Designing a Nanobody Against an Entomospira PRD Domain-Containing Protein

The target, a PRD domain-containing protein from Entomospira, possibly one domain of it: MDRFNVLRSGGVIDRDTYEQLIRILDKLEIHRDLPISDENGSGLMVYLGLMLMRFKRNEVSAPMASELFEEFKVHKSYYSIALEVIEEIEAMIDLHIPESERQYLVANIFTILDPDGKK

The starting nanobody, numbered sequentially like the target: QVQLQESGGGLVQAGGSLRLSCAASGRTSSIIAMGWFRQAPGKEREFVAAIRVPRGSTKYVDSVKGRFTISRDNSKNTVYLEMNSLKPEDTAVYYCGALVAFVAGFDHPEYYNYWGQGTQVTVSS

All structures and binding changes here are computed predictions, not laboratory measurements.

Problem: Which direction does predicted binding move with the binder replacements Arg27→Gln and Phe102→Tyr?

Solution: Upward, and this variant becomes the parent, the design that following trials build on. In CDR1, Gln27 rests against target Glu39, which arginine only grazed. In CDR3, Tyr102 keeps phenylalanine's contacts with target Phe72, Ala107 and Asn108, including a backbone hydrogen bond to Asn108, and also reaches Thr111. Either closer fit could explain the gain.

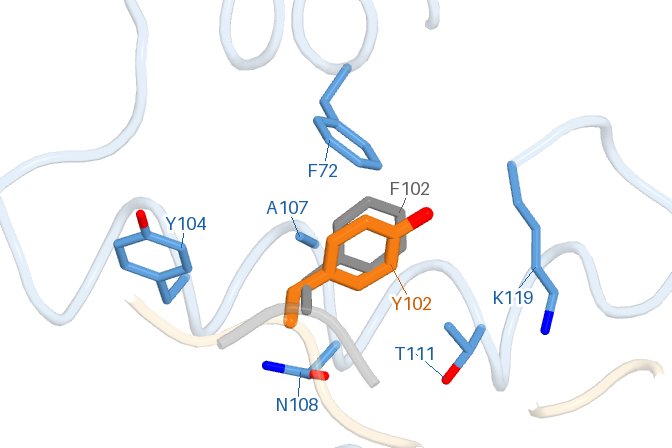
Phe102→Tyr near target Phe72, Ala107, Asn108 and Thr111, with the old side chain gray, the new one orange and target residues blue. Dashes in these pictures mark polar contacts in a single prediction; the text counts only contacts that most of the models share.

Problem: Does the variant with Tyr102→Trp and Tyr111→Arg show enhanced predicted affinity over the parent?

Solution: No, greatly diminished. The model cannot place this binder reliably, so its contacts are unknown. Tryptophan may be too bulky beside target Ala107 and Asn108, or arginine may poorly replace the ring that lay on target Leu50.

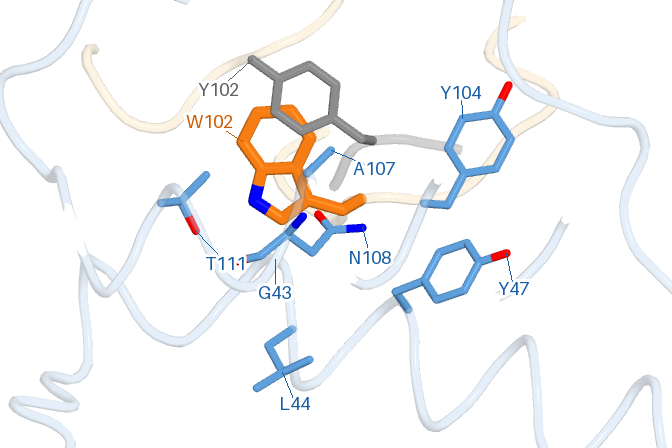
Tyr102→Trp laid onto the parent's pose, near target Tyr47, Ala107 and Asn108.

Problem: Can you tell how predicted binding shifts, if at all, with Arg55→Asn and Val100→Asn?

Solution: It shifts upward, and both replacements enter the parent. In CDR2, Asn55 gives up a salt bridge to target Glu71 and merely brushes Leu68. Binder Asn100 hydrogen-bonds to target Ser42, which valine simply leaned on, and binder Tyr102 gains target Tyr104. Pairing an amide with a hydroxyl plausibly helps, though the replacements are not tested apart.

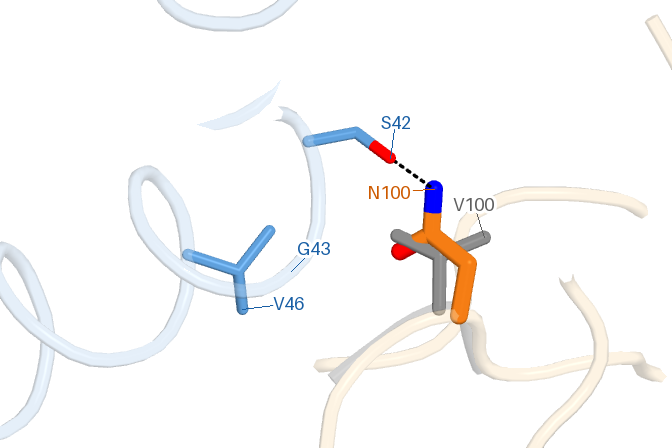
Val100→Asn beside target Ser42, Gly43 and Val46.

Problem: Which way does predicted binding go with Gln27→Pro and Ala104→Leu?

Solution: Steeply downward. Pro27 nearly loses target Glu39. Binder Leu104 meets target Ala62 instead of Tyr104, which also loses touch with binder Tyr102. The larger side chain may displace CDR3, or proline may constrain CDR1.

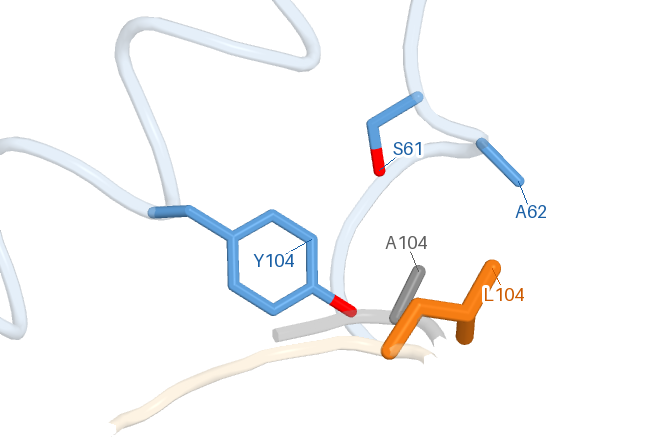
Ala104→Leu near target Ser61, Ala62 and Tyr104.

Problem: Is predicted affinity enhanced by Asn55→Ser with Tyr111→Arg?

Solution: No, it is much diminished. Ser55 makes no lasting contact, though asparagine had little to lose. Binder Arg111 still lies on target Leu50 but brings positive charge close to target Arg54, and binder Tyr102 loses target Tyr104. Repulsion is a plausible cause, consistent with the earlier Arg111 variant.

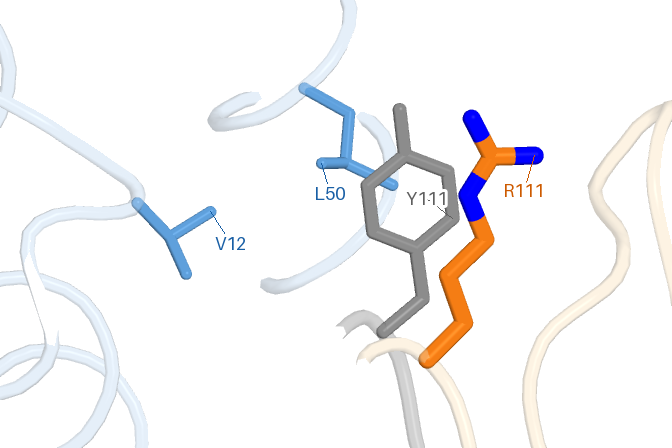
Tyr111→Arg near target Val12 and Leu50.

Problem: How, if at all, does predicted binding shift with Asn100→Gln and Tyr102→Asp?

Solution: It shifts downward. The longer Gln100 loses the hydrogen bond to target Ser42. Asp102 keeps target Ala107 and the backbone bond to Asn108 but abandons the rings of Phe72 and Tyr104, probably poor company for a small charged group. Binder Arg52 gains target Leu68, without rescuing the variant.

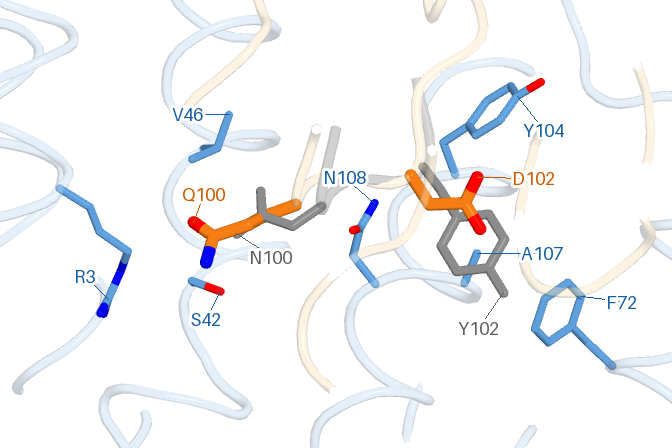
Tyr102→Asp and Asn100→Gln near target Ser42, Phe72, Ala107 and Asn108.

Problem: Which direction does predicted binding take with Asn55→Leu and Glu110→Tyr?

Solution: Downward. Leu55 only skims the target, while Tyr110 keeps target Val12 and adds Gly10. Binder Pro54 and Val103 gain target Leu68 and Leu50 respectively, and binder Tyr102 loses target Tyr104. These mostly added contacts do not explain the decline.

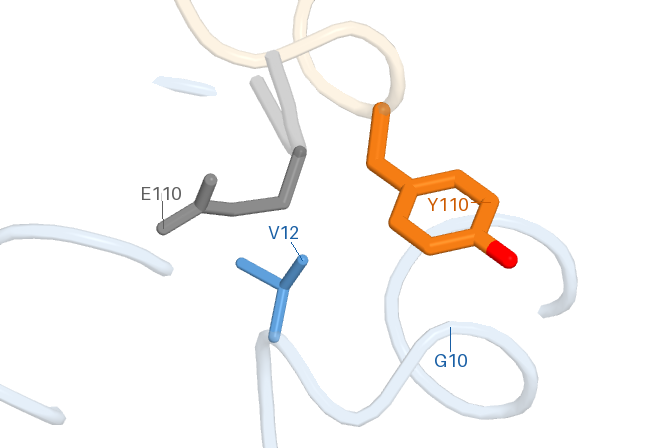
Glu110→Tyr beside target Gly10 and Val12.

Problem: Do Tyr111→Gln and Asn113→Ile enhance predicted affinity?

Solution: No, they diminish it. Gln111 stays on target Leu50, and Ile113 settles on target Val6, where asparagine had only grazed Val46. Binder Ser29 gains a hydrogen bond to target Glu39, but binder Glu110 leaves target Val12. An amide may cover this nonpolar patch less well than a ring.

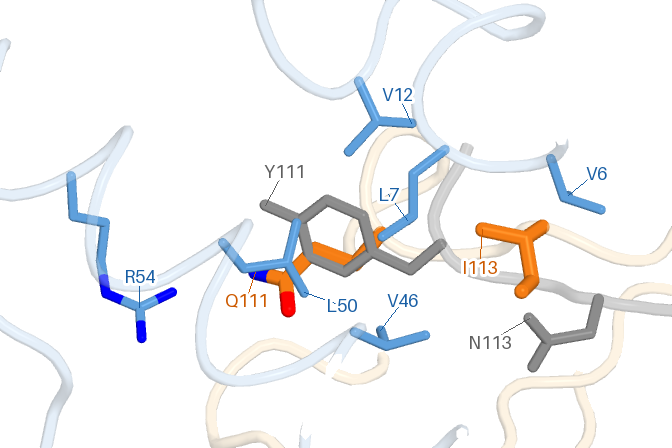
Asn113→Ile and Tyr111→Gln near target Val6, Val12 and Leu50.

Problem: Can you say whether predicted binding shifts with Ala101→Met and Val103→Ala?

Solution: It doesn't shift appreciably, and the parent stays. Met101 extends alanine's contacts with target Gly43 and Val46 to Tyr47 and Leu50. The smaller Ala103 still touches target Tyr47, while binder Tyr102 loses target Tyr104. Gains and losses may cancel, or both replacements may be neutral.

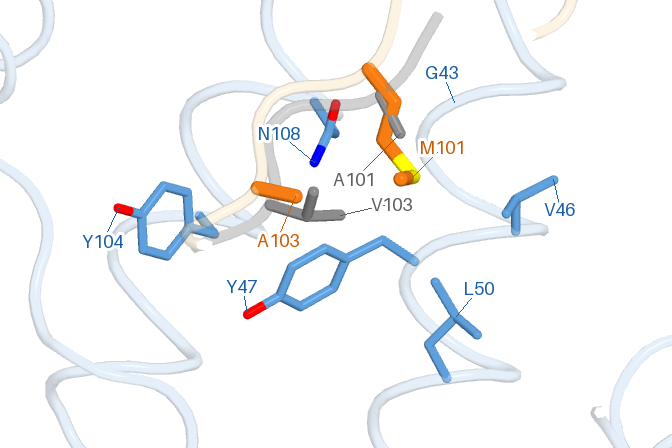
Ala101→Met and Val103→Ala near target Gly43, Val46, Tyr47 and Leu50.

Problem: Where does predicted binding move with Asn100→Glu and Val103→Trp?

Solution: Far downward, with no dependable structure to inspect. Glutamate lengthens and charges the side chain that bonded to target Ser42, and tryptophan may crowd target Tyr47, where valine fitted.

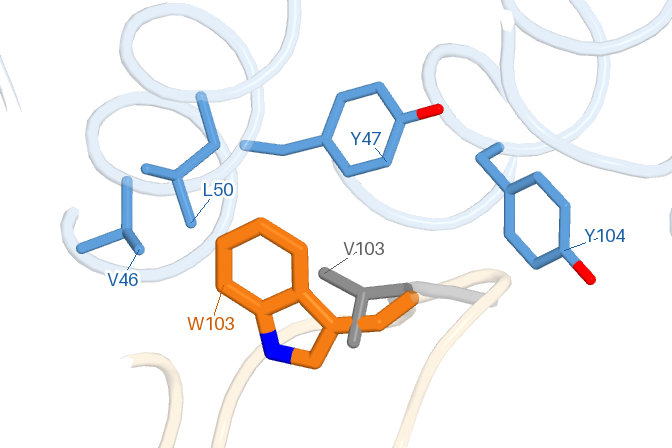
Val103→Trp near target Val46, Tyr47 and Leu50.

Problem: Does the variant with Gln27→Tyr and Tyr102→Arg have enhanced predicted affinity?

Solution: No, sharply diminished, and again its placement is uncertain. Arginine puts a flexible, charged chain where a ring met target Phe72 and Ala107, a likely mismatch. The bulkier Tyr27, replacing the contact with target Glu39, could also contribute.

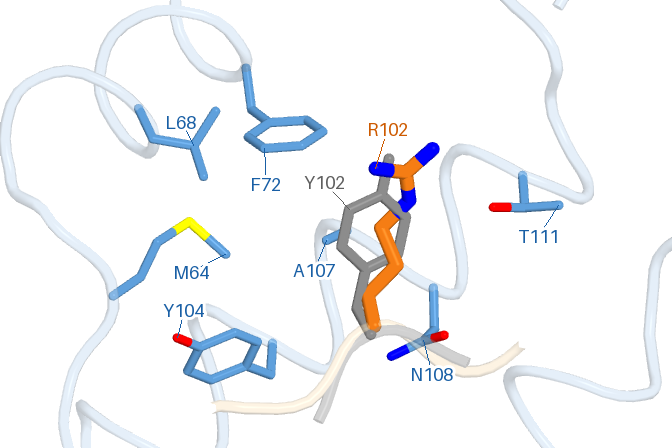
Tyr102→Arg near target Phe72, Tyr104, Ala107 and Asn108.

Problem: What shift in predicted binding, if any, follows Tyr102→Ile and Val103→Ile?

Solution: A large shift downward. Ile102 retains target Tyr104, Ala107 and Asn108 but no longer reaches Phe72. Ile103 adds target Leu50 to Tyr47, while binder Glu110 loses target Val12. Nonpolar character alone may not suffice at 102, where a ring's shape and reach seem useful.

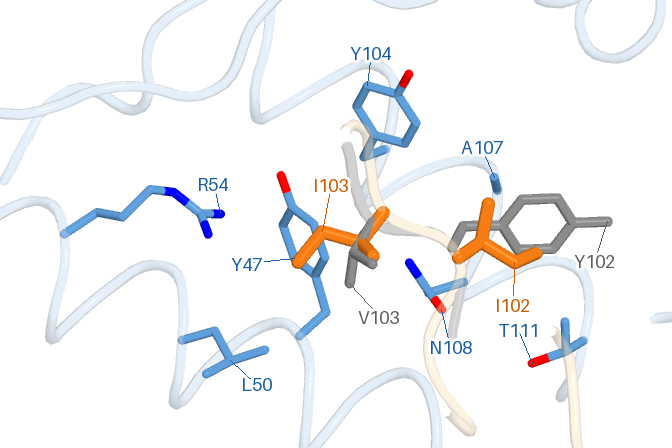
Tyr102→Ile and Val103→Ile near target Tyr47, Leu50, Ala107 and Asn108.

Problem: Which direction does predicted binding move with Arg52→Phe and Ala101→Val?

Solution: Strongly upward, making this the parent. Phe52 trades a hydrogen bond to target Tyr104 for nonpolar contact with Leu68, joined there by binder Pro54. Val101 keeps target Gly43 and Val46 and adds Tyr47, and binder Asn100 now hydrogen-bonds to target Arg3. Better nonpolar fit at either site may be responsible. Binder Gln27 loses target Glu39 and binder Tyr102 loses target Tyr104, so neither contact appears essential.

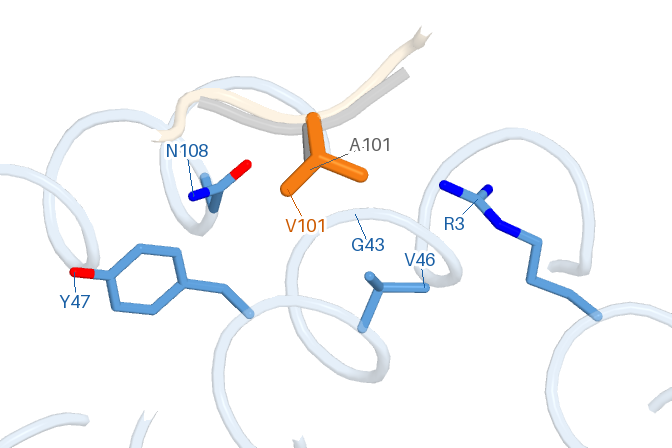
Ala101→Val near target Gly43, Val46 and Tyr47.

Problem: Do Asn55→Met and Tyr102→Phe raise predicted affinity above this parent's?

Solution: No, they lower it greatly, and the binder changes position. Met55 reaches target Glu71, Phe72 and His75, while Phe102 leaves Phe72 and Thr111 for Met64, Leu68 and Tyr104. CDR1 gains target Glu39, but binder Phe52 and Pro54 lose target Leu68, and binder Ala104 loses target Tyr104. Methionine may be competing with the ring for space.

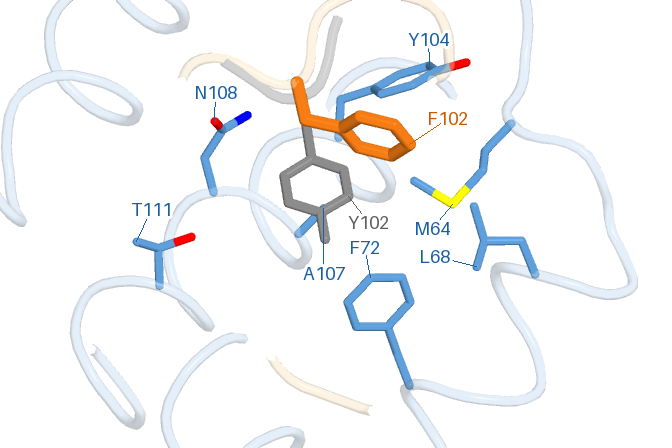
Tyr102→Phe near target Met64, Leu68, Phe72 and Tyr104.

Problem: Can you tell how predicted binding responds, if at all, to Asn100→Met and Ala104→Met?

Solution: It shifts downward. Met100 forfeits the hydrogen bond to target Arg3 and only brushes Gly43. Binder Met104 touches target Ala62 and Tyr104, just as alanine did. The missing polar bond is a likely cost, and the added bulk finds no new partner.

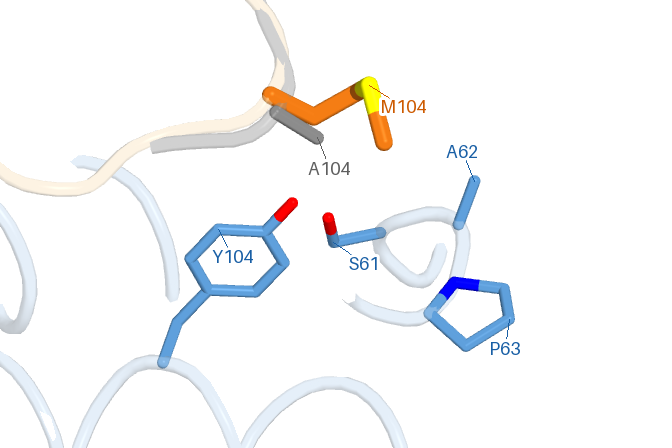
Ala104→Met near target Ser61, Ala62, Pro63 and Tyr104.

Problem: Which way does predicted binding move with Tyr102→Phe and Asn113→Asp?

Solution: Far downward. Phe102 keeps all of tyrosine's partners here. Asp113, despite its opposite charge, loses asparagine's contact with target Arg3, and binder Asn100 loses its bond to that arginine too. This suggests disruption around Arg3, though the missing tyrosine hydroxyl may also matter.

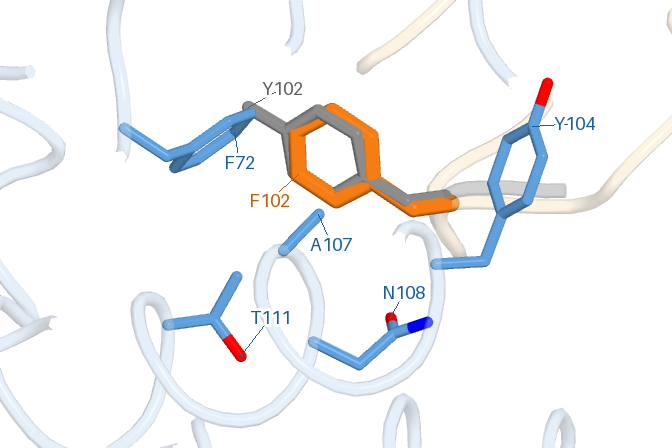
Tyr102→Phe near target Phe72, Ala107, Asn108 and Thr111.

The best design carries Arg27→Gln, Arg52→Phe, Arg55→Asn, Val100→Asn, Ala101→Val and Phe102→Tyr. It has a confidently modelled interface and is predicted to bind far better than the start: QVQLQESGGGLVQAGGSLRLSCAASGQTSSIIAMGWFRQAPGKEREFVAAIFVPNGSTKYVDSVKGRFTISRDNSKNTVYLEMNSLKPEDTAVYYCGALNVYVAGFDHPEYYNYWGQGTQVTVSS

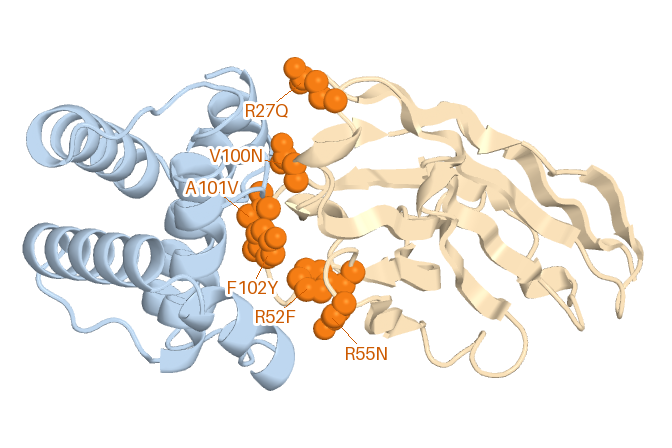
The final complex, target pale blue and binder pale orange, with side chains that differ from the start as orange spheres.

Since every trial pairs replacements, each position's preference is an inference. The predictions favor an interface carried by CDR3, with tyrosine at binder 102 against target Phe72, Ala107, Asn108 and Thr111. They favor compact nonpolar side chains around it: valines at 101 and 103 on the target helix bearing Gly43, Val46 and Tyr47, and alanine at 104 against target Ala62 and Tyr104. Short, neutral amides at binder 100 and 113 suit target Arg3, while binder Glu110 and Tyr111 cover target Val12 and Leu50. In CDR2, nonpolar Phe52 and Pro54 suit target Leu68.

The predictions argue against giving up tyrosine at binder 102, lengthening 100, enlarging 103 or 104, acid at 113, and positive charge at 111 near target Arg54. Extra contacts alone do not ensure better predicted binding.